An arginine on one strand of the target, a bacterial transcriptional regulator of the ArsR family, met the starting nanobody in two ways: it paired its charge with acidic side chains, and it lay against a threonine. The structures described here were computational predictions, and every effect on binding was calculated from their interfaces, not measured.

Target sequence: MAASAQARLTRQSPKAAMVFAALGDPTRLALVVRLSDGSRCSIAQLSDGQPLTRQAISKHLRVLEDAHVVRSERAGRENLYVLDPKPIEDLRGYIELVSRQWDAALSRLKFFVEE

Starting nanobody, numbered sequentially rather than by an antibody scheme: EVQLVESGGGLVQPGGSLRLSCTTSTSLSSIHRMGWYRQAPGKQRELVASISRSGRTDYADSMKGRFTISRDNARNTVFLEMNNLTTEDTAVYYCNAEVLDDDVETIDYWGQGTQVTVSS

Modelled complex:
Amino acid sequence: MAASAQARLTRQSPKAAMVFAALGDPTRLALVVRLSDGSRCSIAQLSDGQPLTRQAISKHLRVLEDAHVVRSERAGRENLYVLDPKPIEDLRGYIELVSRQWDAALSRLKFFVEE
Amino acid sequence: EVQLVESGGGLVQPGGSLRLSCTTSTSLSSIHRMGWYRQAPGKQRELVASISRSGRTDYADSMKGRFTISRDNARNTVFLEMNNLTTEDTAVYYCNAEVLDDDVETIDYWGQGTQVTVSS
């Protein structure tokens, strides 16, 4: 039912907002794209070819980690970053649910006007 | 430099519960990952549970559902709640703090360990 879907969206909004905020930066989106093929990358690898300092990249990675978009994996003494796709998959589901609510509202309007 | 002090170990009967505590000398927000490891006599040290700065938890498969890691940032303390203990859980339990050196290399700090003995 429509009320049930809106209640679910409302419950999901705080987490969705956190992920949107983390992705709302061109540098962070570039890092996500770099990791999107499943690569496990050190900070040196992620910094290579970037105009930013390692320190700046580190701050961006911290934001992504705090939103759970990226996680760290230990390989011996080395720290590697990898994409965690679940927050992005959840965000896609959130957006899709909003879109379906809008489609339903438009369908009700169309029916009303045609009557 | 991070100093770690464990407490809460002891003797417990099979099926019993214990709560381990680990207090750190630095803010938990400055530590990349906190963990509990254990080492039984004649065995290698093994991960029990870990919790990242962002709250992501990881558990060894055999501990899932019985053990819970949590943290209290205000008290700089990480907890391990252990339920339904068996004699196979007898070990020295170590608190671990992983700190990143320039985000490249992991530096480990260890506590002295606390003995957990499960015996009837």

That arginine was the target's Arg74, and its partners were Glu98, Asp108 and Thr106 in the binder's CDR3 loop. Each candidate was made from the best design so far, called the parent, and compared with it.

## Candidate 1: positions 53 and 106

The binder's arginine 53 was changed to glutamate and threonine 106 to glutamine. Arg53, in CDR2, had rested against the target's Arg62 despite their shared positive charge. Thr106 had touched Arg74 and made a backbone hydrogen bond with the target's Arg77.

The predicted effect on binding was a reduction, and the parent stayed. The candidate could not be placed reliably on the target, so no contacts explained why removing an apparent repulsion had not paid off.

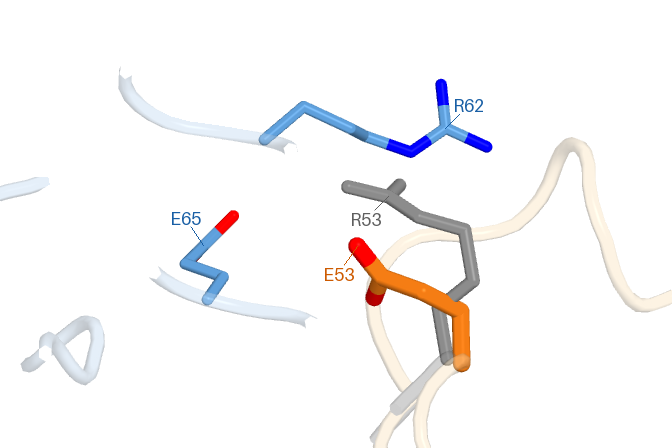
Arginine 53 to glutamate, overlaid on the parent's pose, with the old side chain gray, the new one orange, and the target's Arg62 and Glu65 blue. Only one of the repeated predictions is pictured each time, with dashes for its possible hydrogen bonds; the text follows the consensus of the predictions, so the two can differ.

## Candidate 2: positions 53 and 105

Arginine 53 to tyrosine, beside the target's Arg62, was paired with glutamate 105 to aspartate. Glu105, in CDR3, had formed a salt bridge with the target's Arg77.

Had this pair been adopted, the target would have been held more weakly, according to the prediction. No dependable bound arrangement emerged. The shorter aspartate may have reached Arg77 poorly, but the loss of Arg53 could equally have been responsible.

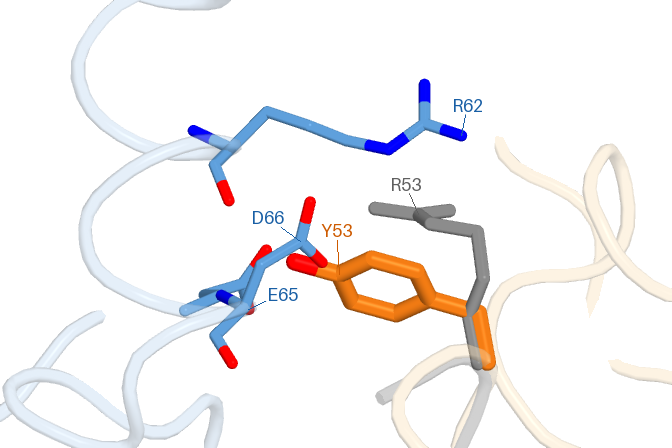
Arginine 53 to tyrosine, overlaid on the parent's pose near the target's Arg62, Glu65 and Asp66.

## Candidate 3: positions 54 and 100

The replacements were serine 54 to leucine in CDR2 and leucine 100 to phenylalanine in CDR3. Ser54 had only grazed the target's Glu65, Asp66 and His68, while Leu100 had leaned on its Asn79.

This binder was predicted to stick less well than the parent and was dropped. Both side chains had grown beside polar surface, which suggested crowding, though the binding geometry was too uncertain to show it.

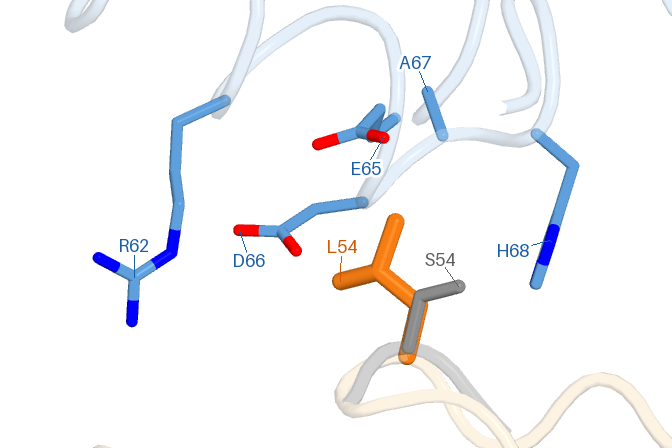
Serine 54 to leucine, superimposed on the parent's pose beside the target's Arg62, Glu65, Asp66 and His68.

## Candidate 4: position 104

The sole replacement was valine 104 to serine, in CDR3. The valine had hydrogen bonded to the target's Asn79, backbone to backbone.

Afterward the binder was expected to bind more tightly, and it became the parent. Ser104 kept a backbone bond to Asn79, settled against the target's Ile43 and hydrogen bonded to its Ser58, taking over the latter two contacts from the binder's Asp103. Elsewhere, the binder's Arg33 and Thr106 gained hydrogen bonds to the target's Ser72 and Asn79, respectively, while Leu100 lost its packing. A small polar side chain apparently suited this spot, since it could form a bond that valine could not.

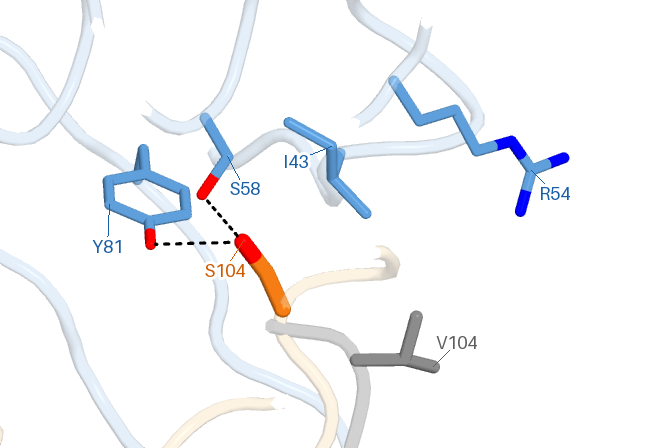
Valine 104 to serine among the target's Ile43, Arg54, Ser58 and Tyr81.

## Candidate 5: positions 53 and 102

Arginine 53 to leucine came with aspartate 102 to glutamine. In the new parent, Arg53 had touched the target's Arg62 and also formed a salt bridge with its Asp66. Asp102, in CDR3, had merely brushed the target's Arg54 and Gln55.

The binder bearing both was modelled as sticking far worse than the parent, which was retained. Although it had no clear placement, a plausible cost was the bridge to Asp66, which leucine could not supply.

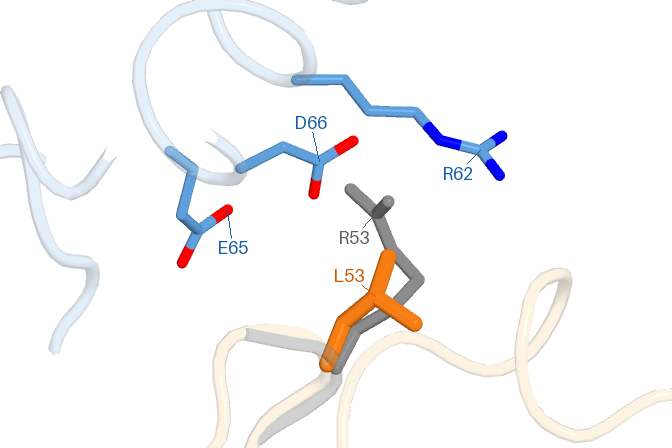
Arginine 53 to leucine, laid onto the parent's pose by the target's Arg62, Glu65 and Asp66.

## Candidate 6: positions 104 and 108

This candidate returned serine 104 to valine and changed aspartate 108 to asparagine. Ser104 had contacted the target's Ile43, Ser58 and Asn79, and Asp108 had formed a salt bridge with its Arg74.

The pair was computed to be strongly unfavorable for binding and was not kept. No trustworthy complex was obtained. Losing the serine hydroxyl and neutralizing a partner of Arg74 may both have contributed.

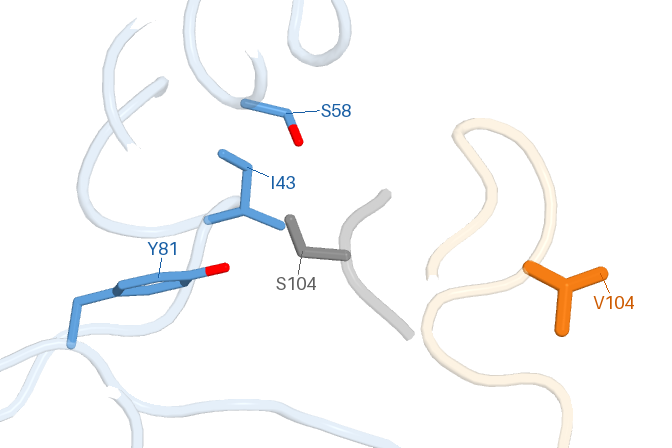
Serine 104 to valine, overlaid on the parent's pose with the target's Ile43, Ser58 and Tyr81.

## Candidate 7: positions 102 and 108

Aspartate 102 to isoleucine accompanied aspartate 108 to asparagine. The first aspartate had sat at the fringe of the target's Arg54 and Gln55, and the second had paired with its Arg74.

The computed effect on binding, judged against the parent, was a large reduction, and the candidate, whose position on the target was unresolved, was discarded. Asparagine preserved aspartate's shape without its charge, and removing two negative charges near an arginine-rich surface was probably costly.

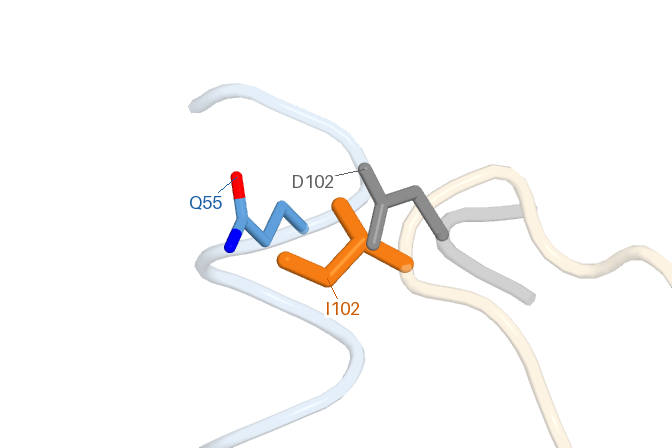
Aspartate 102 to isoleucine, placed on the parent's pose next to the target's Gln55.

## Candidate 8: positions 53 and 106

Arginine 53 to glutamate was combined with threonine 106 to proline. Arg53 had engaged the target's Arg62 and Asp66. Thr106 had rested on the target's Arg74 and hydrogen bonded to its Asn79 and the backbone of its Arg77.

If adopted, these replacements were expected to leave the target held far more weakly, so the parent stood. With no credible bound structure, only chemistry offered reasons: proline lacked the amide hydrogen used in backbone pairing, and Glu53 would have faced the target's acidic Glu65 and Asp66.

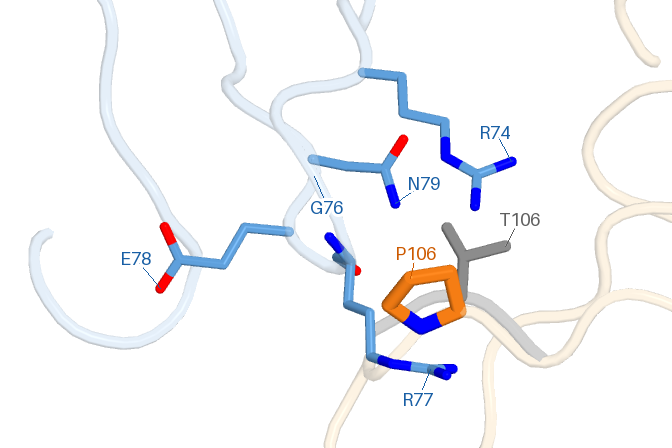
Threonine 106 to proline, superimposed on the parent's pose along the target's Arg74, Arg77, Glu78 and Asn79.

## Candidate 9: positions 54 and 108

Here the changes were serine 54 to aspartate and aspartate 108 to serine. Ser54 had lightly touched the target's Glu65, Asp66 and His68, and Asp108 had bridged to its Arg74.

The binder was predicted to hold on far more loosely than the parent and was set aside, with no settled binding mode. Its net charge was unchanged, so location probably mattered: an acid had been taken from beside an arginine and put near other acids.

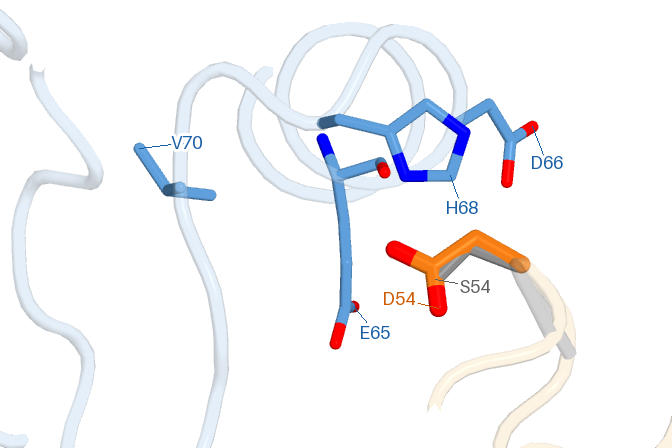
Serine 54 to aspartate, laid onto the parent's pose near the target's Glu65, Asp66, His68 and Val70.

## Candidate 10: positions 56 and 106

The replacements were arginine 56 to tyrosine and threonine 106 to isoleucine. Arg56, in CDR2, had bonded to the backbone of the target's His68, lain against its Arg71 and formed a salt bridge with its Asp84. Thr106 had contacted the target's Arg74, Arg77 and Asn79.

After these changes, tighter binding was predicted, and both passed into the new parent. Tyr56 hydrogen bonded to Asp84 and the His68 backbone while packing against His68 and Arg71. Ile106 kept the backbone bond to Arg77 and spread across the target's Arg74, Arg77, Glu78 and Asn79. The binder's His32 also engaged Asn79, and its Arg53 gained a salt bridge to the target's Glu65, although Ser104 lost its bond to Ser58. Broader packing was a likely reason, but the credit could not be divided between the replacements.

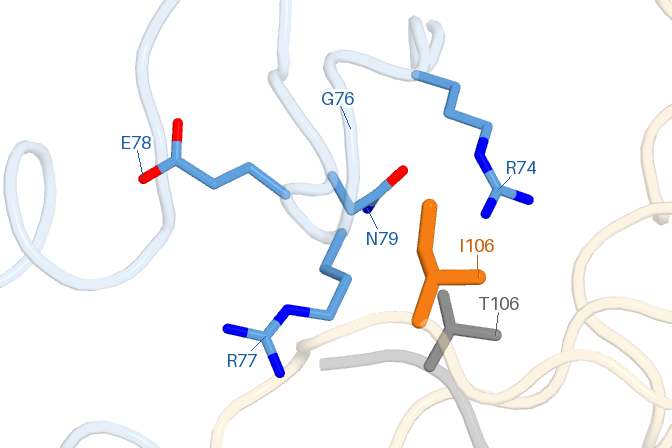
Threonine 106 to isoleucine against the target's Arg74, Gly76, Arg77, Glu78 and Asn79.

## Candidate 11: positions 106 and 108

Isoleucine 106 to glutamine was joined by aspartate 108 to asparagine. Both old residues had met the target's Arg74, the isoleucine as part of its broad packing and the aspartate through charge.

This binder was computed to stick much worse than the parent and went no further. Its contacts could not be determined, but it had plausibly weakened both kinds of grip on the same arginine.

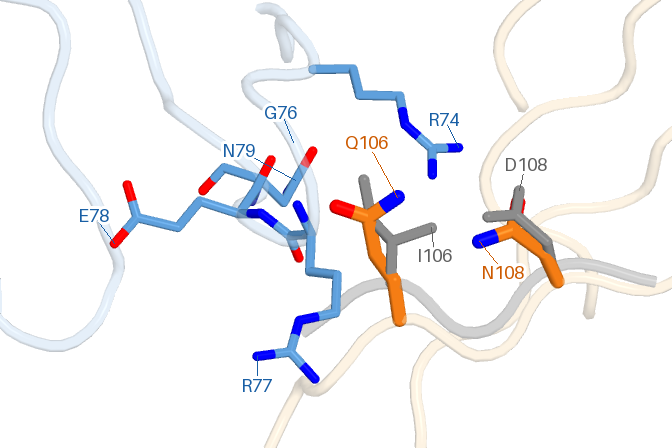
Isoleucine 106 to glutamine and aspartate 108 to asparagine, overlaid on the parent's pose by the target's Arg74, Arg77 and Asn79.

## Candidate 12: positions 34 and 106

Methionine 34 to leucine, in CDR1, came with isoleucine 106 to threonine. Met34 had made no lasting contact with the target, whereas Ile106 had covered its Arg74, Arg77, Glu78 and Asn79.

The modelled result was unfavorable for binding, and the parent remained. Leu34 also stayed off the interface. Thr106 added hydrogen bonds to Arg77 and Asn79 but packed only against Arg74. The binder's Arg33 and Ser104 gained hydrogen bonds too, while its His32 and Leu100 lost their packing on Asn79. Packing thus seemed worth more here than extra polar bonds, though an internal effect of Leu34 could not be excluded.

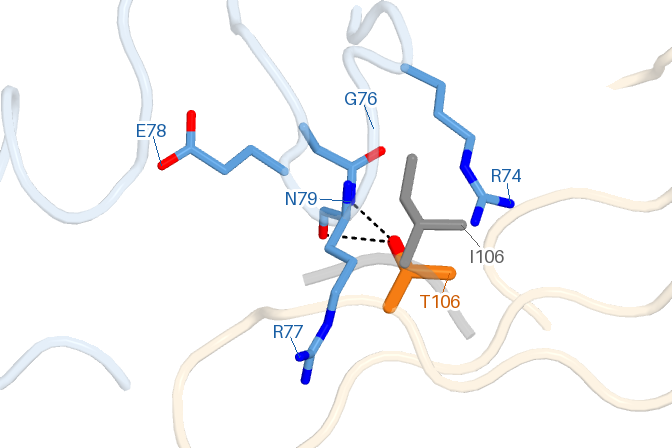
Isoleucine 106 to threonine beside the target's Arg74, Arg77, Glu78 and Asn79.

## Candidate 13: position 108

Aspartate 108 to glutamine was made alone. The aspartate's contact had been its salt bridge with the target's Arg74.

The predicted effect on binding was a large reduction, and Asp108 was retained. No convincing complex formed, and this time a single replacement was responsible. Glutamine was both longer and neutral, but lost charge was the feature it shared with the asparagine and serine tried here, and so the likeliest cause.

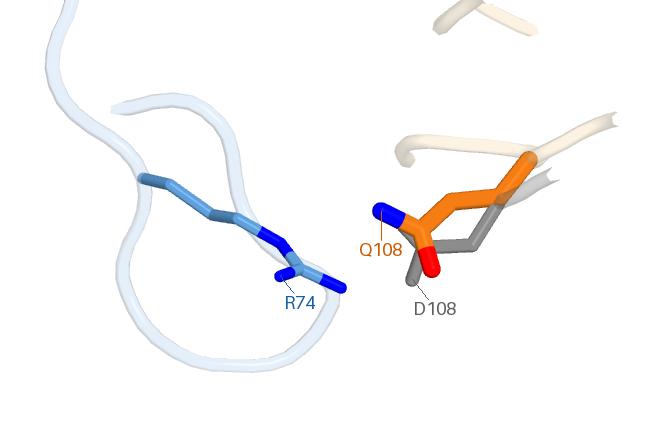
Aspartate 108 to glutamine next to the target's Arg74.

## Candidate 14: positions 56 and 100

Tyrosine 56 to phenylalanine was paired with leucine 100 to isoleucine. Tyr56 had packed against the target's His68 and Arg71 and hydrogen bonded to its Asp84 and His68 backbone. In this parent, Leu100 had touched the target's Asn79.

Had the pair been kept, the predicted hold on the target would have been weaker. Ile100 still touched Asn79, and the binder's Ser54 now met the target's Glu65, but Phe56 retained only the packing on Arg71. The missing hydroxyl was a reasonable suspect, although it was not tested alone.

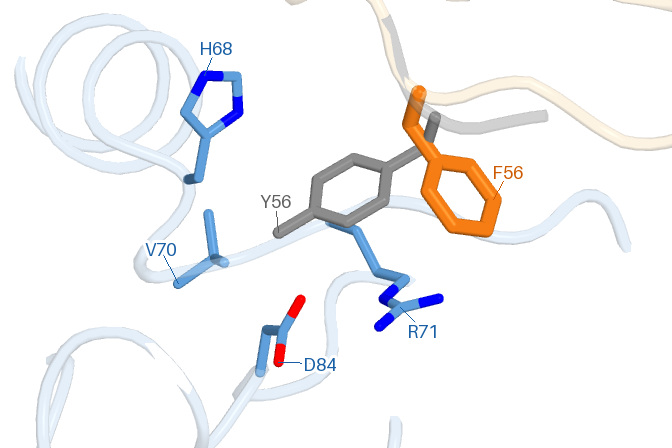
Tyrosine 56 to phenylalanine among the target's His68, Val70, Arg71 and Asp84.

## Candidate 15: positions 52 and 104

The changes were serine 52 to alanine and serine 104 to aspartate. Ser52, in CDR2, had no persistent partner on the target, and Ser104 by now only rested against the target's Ile43.

The binder was predicted to hold on more tightly than the parent, and it took the parent's place. Ala52 remained out of contact. Asp104 packed against the target's Ile43 and Tyr81 and hydrogen bonded to its Asn79 and Tyr81, while the binder's Tyr56 lost its bonds to His68 and Asp84. The carboxylate probably anchored CDR3 better by accepting hydrogen bonds, though Ala52 may have helped indirectly.

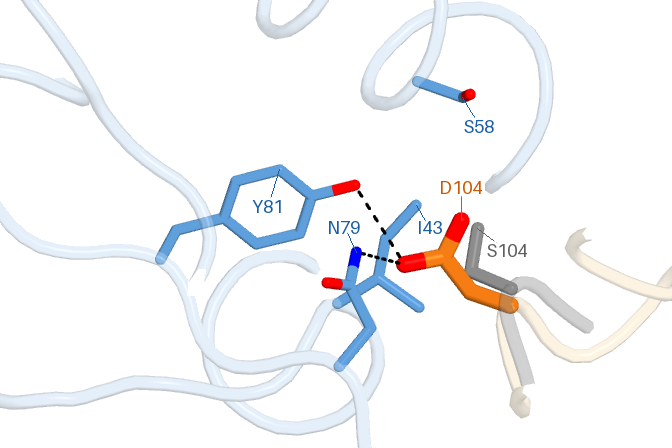
Serine 104 to aspartate with the target's Ile43, Ser58, Asn79 and Tyr81.

## Candidate 16: positions 104 and 106

Aspartate 104 to valine and isoleucine 106 to threonine restored two starting residues. Asp104 had engaged the target's Ile43, Asn79 and Tyr81, and Ile106 its Arg74, Arg77, Glu78 and Asn79.

After these replacements, the binder was expected to bind far more loosely, and the parent was kept. It could not be positioned with any certainty. Giving up polar bonds at 104 together with packing at 106 was an explanation consistent with the earlier candidates.

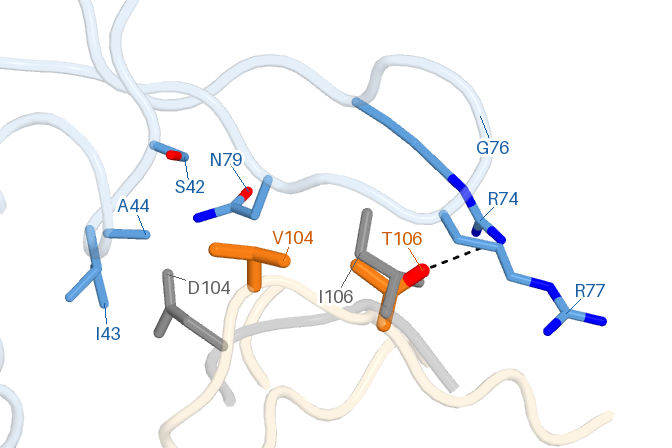
Aspartate 104 to valine and isoleucine 106 to threonine, laid onto the parent's pose near the target's Ile43, Arg74, Arg77 and Asn79.

## The resulting design and what the target favored

Candidate 15 was the best design overall, with a confidently modelled interface and far better predicted binding than the start. It carried serine 52 to alanine, arginine 56 to tyrosine, valine 104 to aspartate and threonine 106 to isoleucine.

Final sequence: EVQLVESGGGLVQPGGSLRLSCTTSTSLSSIHRMGWYRQAPGKQRELVASIARSGYTDYADSMKGRFTISRDNARNTVFLEMNNLTTEDTAVYYCNAEVLDDDDEIIDYWGQGTQVTVSS

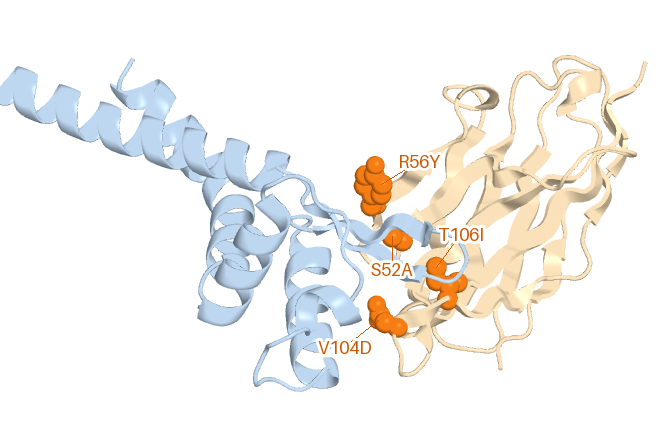
The whole final complex, with the target pale blue, the binder pale orange, and side chains that differ from the start as orange spheres.

The predictions favored an acidic CDR3 facing the target's arginines. The binder's Asp108 and Glu98 paired with the target's Arg74, Glu105 with its Arg77, and Asp103 with its Arg54, and the evidence was strongest for Asp108. Within that loop, they favored a small hydrogen-bonding side chain at 104, with aspartate in the best design, and a branched hydrophobic one at 106 that preserved the backbone bond to Arg77. In CDR2, on evidence from paired replacements only, they favored tyrosine at 56 against the target's Arg71, and arginine at 53 reaching its Glu65 and Asp66.

They argued against neutralizing position 108, returning 104 to valine, or putting a polar residue or proline at 106. More tentatively, they disfavored bulk or negative charge at the binder's position 54, and replacing its Arg53 merely because a like charge lay nearby.